# A minibinder at the surface of Peptidase M15A

The target is Peptidase M15A.

Target sequence: MTRLTDHFTLEELTQSETATRRRIDNTPSPAIVENLTRTAQTLEQVRALLCSRPVLVSSGYRSPALNTAVGGAANSAHMTGLAADFICPGFGSPLEICRKIAASNIPFDQLIQEGTWVHIGLAPGGQKARQQVLTANFGVGGTTYTNGIA

Starting binder, the initial reference: QSFEENMEELYEVIKRKFGEEAKEMKEILLEALRELAKVMGVEYLRNIVNNPNFSIETLLNMYRKVMQ

Backbone model:
């Protein structure tokens, strides 16, 4: 077990049952590990903001092959280790969490209310964070995104 | 509907979406559903399973964190 920060490990940000069952290599490069360390540091800020309740990460780093296998977007920040999907049921709903994060000074590039989980993404090194806030909407024609948290 | 009936219902939703992969993993998926339901409640878990972007990986990653 490799700790990136006090409460987040490399394993929990890279483990994938899909990768194991399909024999897909999801080993992060050293550059991706640096990005995951930034992501873990941001998740520590999120955890503290959420009254130090356990943050349950559902997705972290996805190699290109893994991203394809799970149907992820072609340019997903998960592929560079700069995103995590999570919930924190001890604090509240994804809506409440997103509103709390959006009102904070946590330096996210993208924050998405995905209906039943939260997606947080970081800007690549040397780039200014957009602080973009989106809500996913699920309809007959697929998923759309609107500005703001709703 | 009983707790176990809810877990079987949620497993069936997963099986409908993912077919043979879900069948091969039935025991671990039911274990994950039970443990996550204890943490977040059946209705919240039902909403996660029915989210269009839900995957088996979503469920199992949250389960592993809970079991740490």
């Amino acid at each position: 077990m490799t700790r990136l920060t006090d409460h987040f490990t490399l394993e929990e940000l890279t483990q994938s049952e899909t990768a194991t069952r399909r024999r897909i290599d999801n080993t992060p490069s050293p550059a991706i590990v640096e990005n995951l360390t930034r992501t873990a540091q941001t998740l520590e800020q999120v955890r503290a903001l959420l009254c130090s309740r356990p943050v349950l990460v559902s997705s972290g780093y996805r190699s290109p092959a893994l991203n394809t296998a799970v149907g992820g977007a072609a340019n997903s920040a998960h592929m560079t280790g700069l995103a995590a999907d999570f919930i924190c049921p001890g604090f509240g709903s994804p809506l409440e969490i997103c509103r709390k994060i959006a009102a904070s000074n946590i330096p996210f590039d993208q924050l998405i209310q995905e209906g039943t989980w939260v997606h947080i993404g970081l800007a690549p090194g040397g780039q200014k964070a957009r602080q973009q806030v989106l809500t996913a909407n699920f309809g007959v024609g697929g998923t759309t995104y609107t500005n703001g948290i709703a | 509907q009983s707790f176990e009936e809810n877990m079987e219902e949620l497993y069936e939703v997963i099986k409908r979406k993912f077919g043979e992969e879900a069948k091969e993993m039935k025991e671990i998926l039911l274990e994950a559903l039970r443990e996550l339901a204890k943490v977040m409640g059946v209705e919240y878990l039902r909403n996660i399973v029915n989210n269009p972007n839900f995957s088996i990986e979503t469920l199992l990653n949250m389960y592993r964190k809970v079991m740490q």

All structures and effects on binding described here are computed predictions, not laboratory measurements.

## The fourth helix and the preceding loop

The first variant has lysine in place of Glu57, a residue of the binder's fourth helix that hydrogen-bonds to target Ser16 and Thr18. The calculations indicate that this mutation disfavors complex formation, and the reference stands. The variant cannot be placed reliably on the target, probably because lysine cannot accept hydrogen bonds as the carboxylate does.

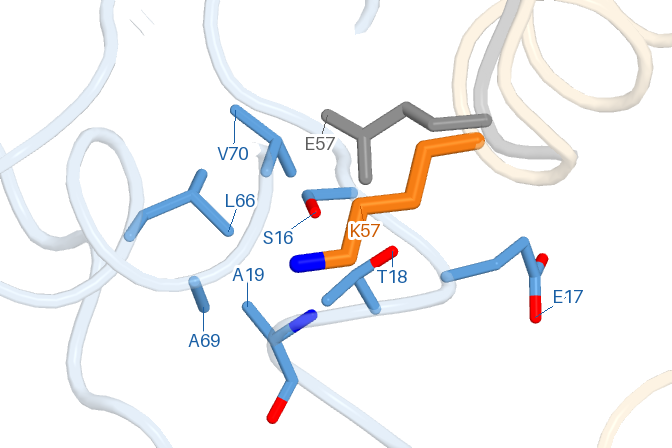
Lysine (orange) replaces binder Glu57 (gray), overlaid on the reference pose near target Ser16, Glu17 and Thr18 (blue). These views use one predicted model apiece and draw its polar contacts as dashes; only those that persist from model to model count as bonds in the text.

On the same helix, Met62 rests against target Ser58 and Ile87. For glycine in place of Met62, the model expects binding to fall, so methionine stays. No dependable complex emerges. Glycine likely leaves a gap in the packing and may also destabilize the helix.

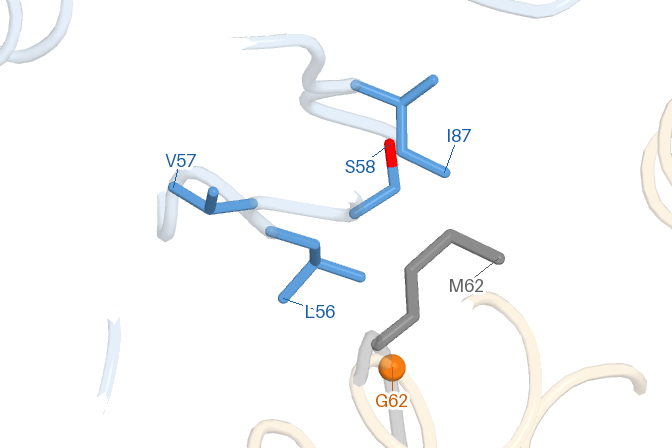
Glycine replaces binder Met62 beside target Leu56, Ser58 and Ile87.

Next comes leucine in place of Asn51, a binder loop residue that hydrogen-bonds to target Thr116 and the Glu114 backbone while touching Trp117 and Phe138. The predicted effect on binding is unfavorable, and asparagine is kept. The variant's position is uncertain, but leucine's side chain cannot form hydrogen bonds, which plausibly accounts for the decline.

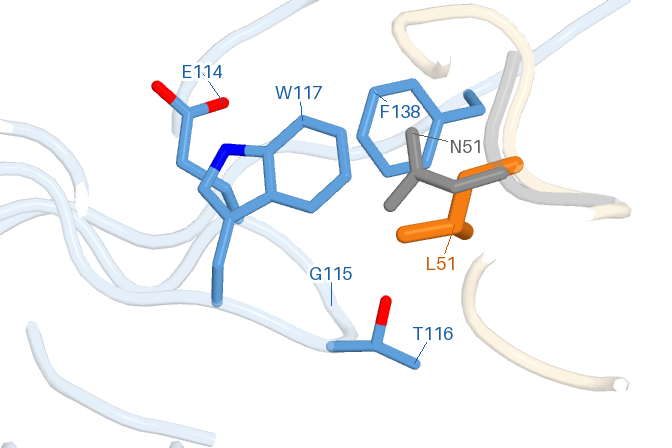
Leucine replaces binder Asn51 near target Glu114, Thr116, Trp117 and Phe138.

Another variant puts asparagine in place of Met62, again opposite target Ser58 and Ile87. Predicted affinity weakens, leaving the reference unchanged. The model finds no trustworthy arrangement for the pair. As with glycine, a shortage of nonpolar bulk is the likely cause.

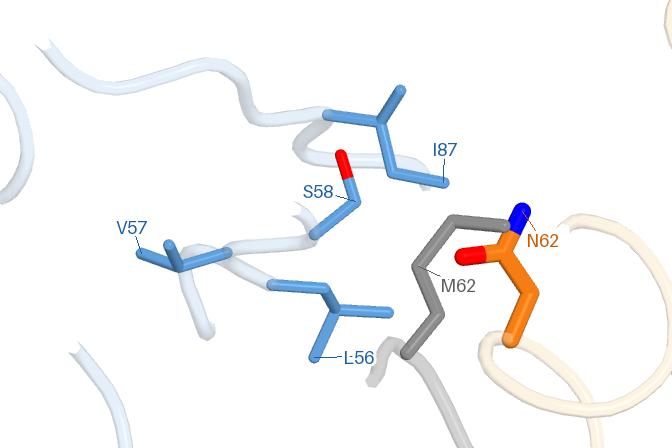
Asparagine replaces binder Met62 beside target Leu56, Ser58 and Ile87.

Methionine in place of Glu57 returns to the hydrogen bonds with target Ser16 and Thr18. Engineered into the reference, this mutation is predicted to loosen binding, and it is set aside. The bound geometry is again unresolved. Since a neutral replacement suffers as well as a positive one, the missing carboxylate seems to be the shared problem.

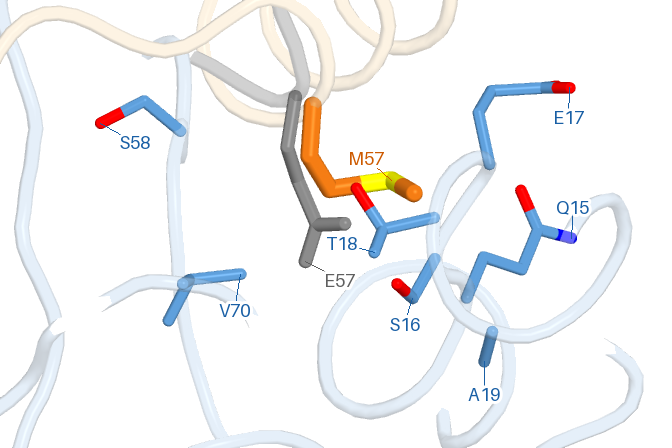
Methionine replaces binder Glu57, overlaid on the reference pose near target Ser16, Glu17 and Thr18.

In the binder's loop, isoleucine goes in place of Phe54, which only grazes target Trp117. The computed effect on binding is about neutral, and phenylalanine stays. Isoleucine brushes target Glu17 and Ser58, while binder Asn51 and Leu60 lose some contacts. Neither side chain at position 54 appears to contribute much directly.

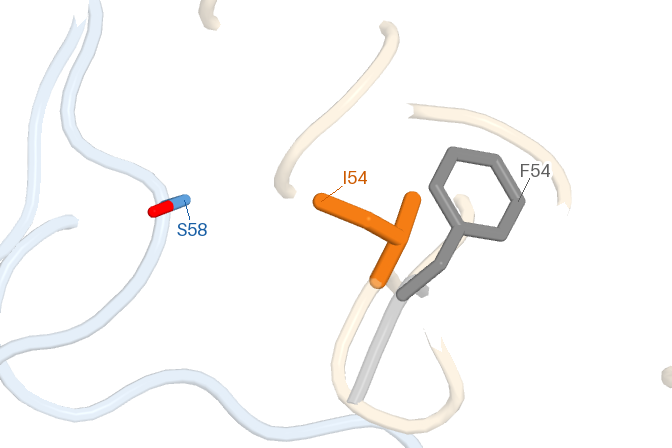
Isoleucine replaces binder Phe54 near target Ser58, with the earlier binder overlaid on the new pose.

The next mutation is leucine in place of Thr58, which meets target Ser58 from the fourth helix. The calculations indicate little effect on complex formation, so it is not adopted. Leucine also reaches target Trp117, but binder Ile48 parts from target Thr116, and the changes may cancel.

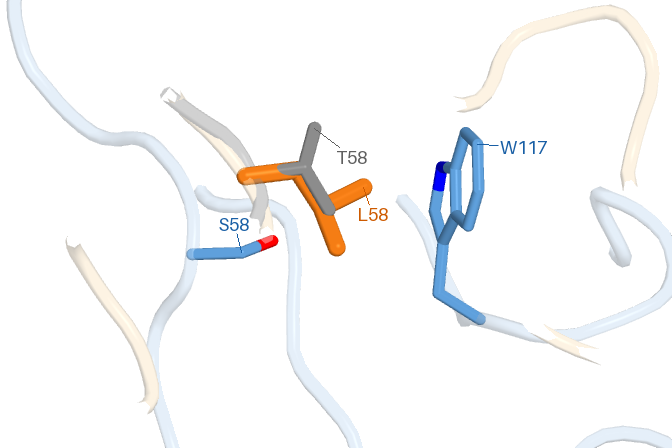
Leucine replaces binder Thr58 beside target Ser58 and Trp117.

Back in the loop, binder Asn53 lies against target Trp117. For lysine in place of Asn53, the model expects binding to rise, and this variant becomes the reference. Lysine lies along target Trp117 and Phe138, forms a salt bridge with Glu114 and hydrogen-bonds to Tyr145. Its long carbon chain and charged tip seem to suit this aromatic and acidic patch, outweighing the lost contact between binder Ile48 and target Thr116.

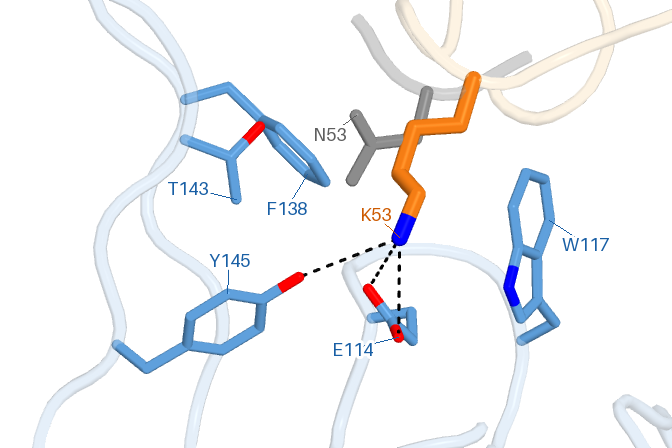
Lysine replaces binder Asn53 among target Glu114, Trp117, Phe138 and Tyr145.

Threonine in place of Ser55 alters a binder loop residue with no persistent target contact. The predicted effect on binding is strongly favorable, and the mutation is carried forward with Lys53. Threonine has no consistent partner in this variant either, but binder Tyr44 and Ile48 now meet target Thr116. Its branched side chain may steady the loop, although direct contacts do not explain so large a gain.

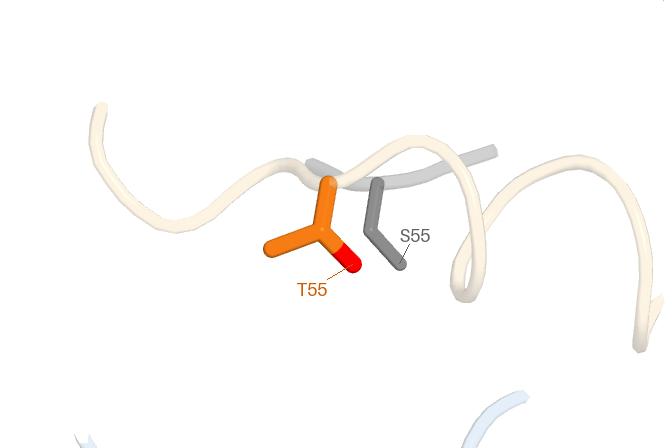
Threonine replaces binder Ser55, with no target residue close enough to show.

Isoleucine then goes in place of Met62, which in the current reference touches target Leu56, Ser58 and Ile87. Predicted affinity improves, giving a new reference. Isoleucine keeps the same partners, while binder Tyr44 shifts from target Pro94 and Thr116 to Pro89 and the Gly92 backbone. Unlike glycine or asparagine, isoleucine preserves nonpolar bulk, and it may fit this patch better than flexible methionine.

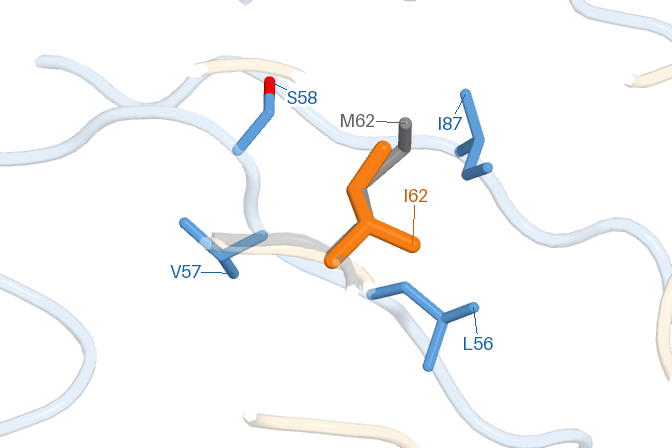
Isoleucine replaces binder Met62 against target Leu56, Ser58 and Ile87.

## Helix positions facing target Glu17, Arg21 and Thr116

Arginine in place of Leu60 changes a fourth-helix residue that leans on target Glu17. Built into the reference, it is predicted to loosen binding greatly, so leucine remains. Arginine adds a salt bridge to Glu17, and binder Arg64 gains a hydrogen bond to target Gln15, so the contacts do not explain the result. Crowding of positive charge near Arg64, which already pairs with Glu17, is one possibility.

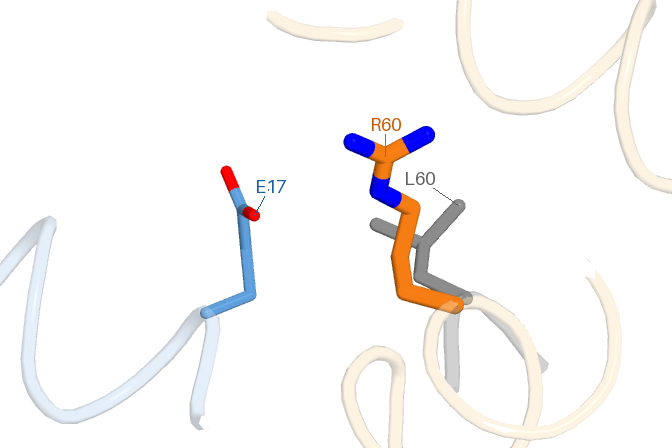
Arginine replaces binder Leu60 beside target Glu17.

On the binder's second helix, asparagine goes in place of Glu21, currently salt-bridged to target Arg21. The modelled effect on binding is roughly neutral, and the reference is retained. Asparagine hydrogen-bonds to the same arginine, which may be an adequate substitute, even though binder Met25 loses touch with it and binder Arg64 loses its bridge to target Glu17.

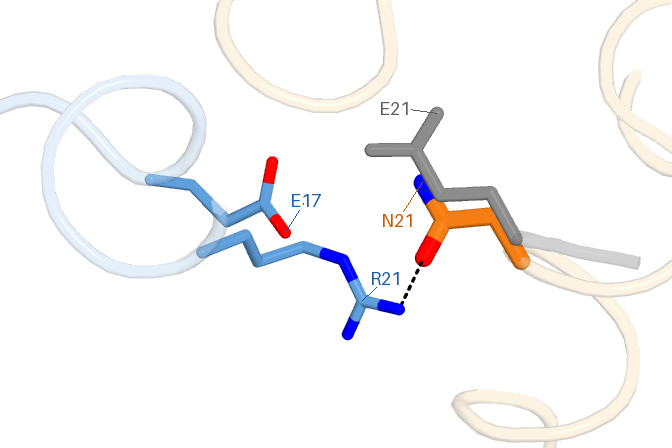
Asparagine replaces binder Glu21 near target Glu17 and Arg21.

On the third helix, valine goes in place of Asn47, which scarcely reaches target Thr116. The calculations indicate that this strongly disfavors complex formation, and it is dropped. Valine settles against Thr116, as does binder Ile48, while binder Tyr44 trades target Pro89 and Gly92 for the Thr116 backbone. This partly reverses the shift seen with Ile62 and may cost more than the new packing returns.

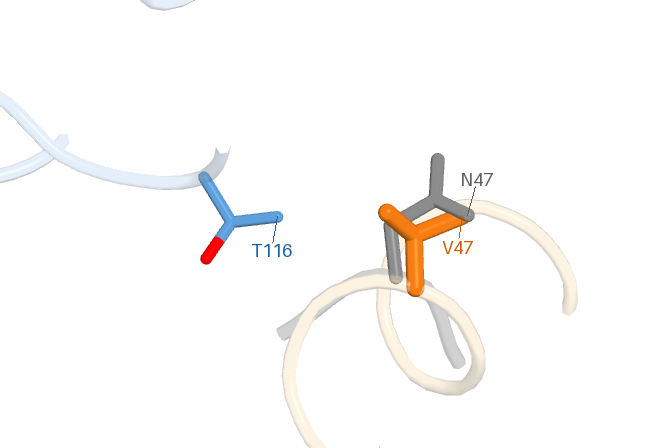
Valine replaces binder Asn47 beside target Thr116.

Tyrosine in place of Leu60 revisits the packing against target Glu17. Here the model expects binding to fall, and leucine is again kept. Tyrosine still touches Glu17, but binder Tyr44 loses its hydrogen bond to target Gly92, among other shifts. Together with the arginine variant, this suggests that larger, more polar side chains fit poorly here.

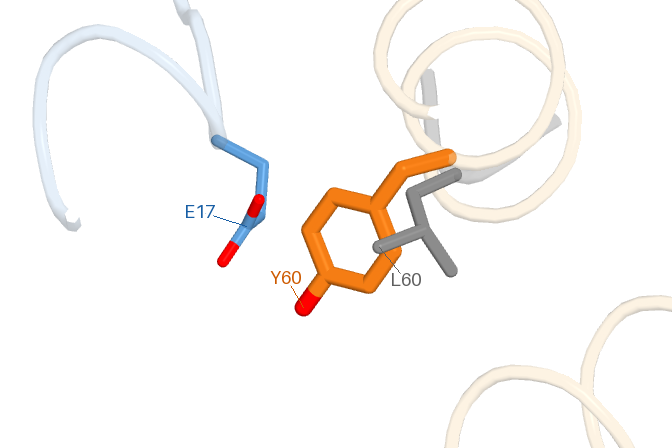
Tyrosine replaces binder Leu60 beside target Glu17.

## The two ends of the fourth helix

Aspartate in place of Glu57 shortens the binder side chain that hydrogen-bonds to target Ser16 and Thr18. The predicted effect on binding is highly favorable, and the variant becomes the reference. Aspartate keeps those bonds and adds the target Glu17 backbone as a partner. Binder Asn61 also reaches the target Gln15 backbone, though binder Glu21 releases target Arg21. Aspartate retains the carboxylate that lysine and methionine lack, and its shorter reach probably seats the helix more snugly.

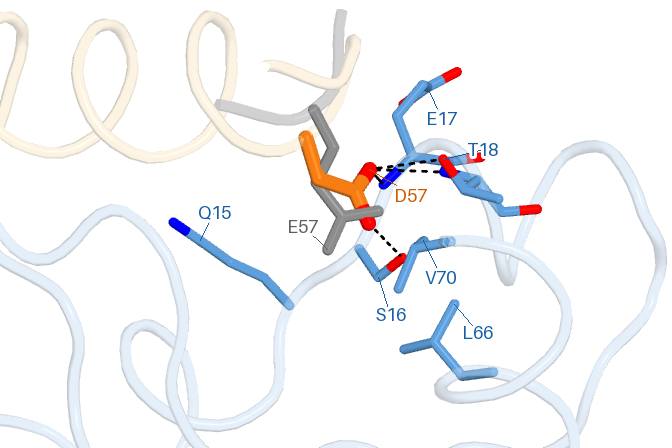
Aspartate replaces binder Glu57 near target Gln15, Ser16, Glu17 and Thr18.

At the binder's C-terminus, asparagine goes in place of Gln68, which has no lasting target contact. Predicted affinity stays about the same, and glutamine is kept. Asparagine also finds no regular partner, consistent with a position outside the interface.

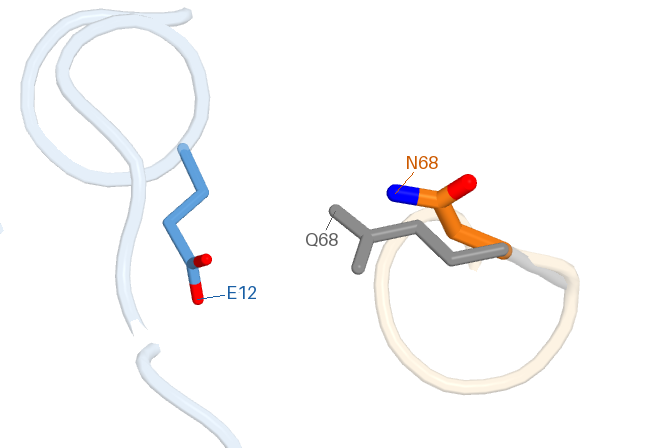
Asparagine replaces binder Gln68 near target Glu12.

## The interface as a whole

The best design carries Lys53, Thr55, Asp57 and Ile62. Its complex is modelled with confidence, and it is predicted to bind far better than the starting binder.

Final sequence: QSFEENMEELYEVIKRKFGEEAKEMKEILLEALRELAKVMGVEYLRNIVNNPKFTIDTLLNIYRKVMQ

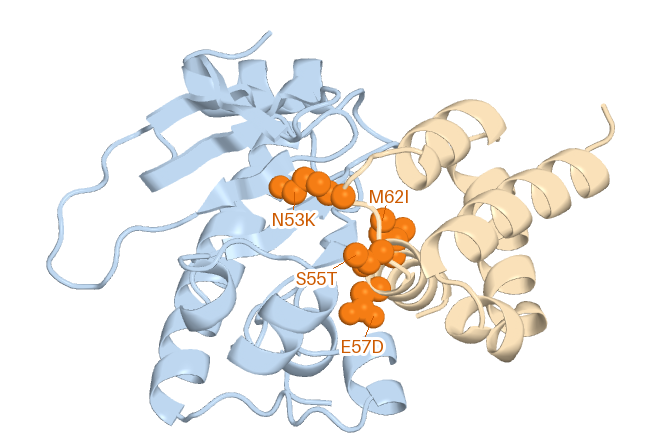
The final complex shows the target in pale blue and the binder in pale orange, with side chains that differ from the start as orange spheres.

The predictions favor a short carboxylate at binder position 57, facing target Ser16 through Thr18, and a branched hydrophobic residue at 62, against target Leu56 and Ile87. Around target Glu114, Trp117 and Phe138, they favor hydrogen-bonding asparagine at 51 and long, positively charged lysine at 53. Threonine is preferred at 55, perhaps for its influence on the loop, and in the final complex it touches target Val70.

They disfavor removing the carboxylate at binder position 57, glycine or asparagine at 62, arginine or tyrosine in place of Leu60, and the aliphatic replacements tried for Asn47 and Asn51. Positions 21, 54, 58 and 68 each tolerate the mutation examined. Added contacts alone are a poor guide, since even a new salt bridge can accompany much weaker predicted binding.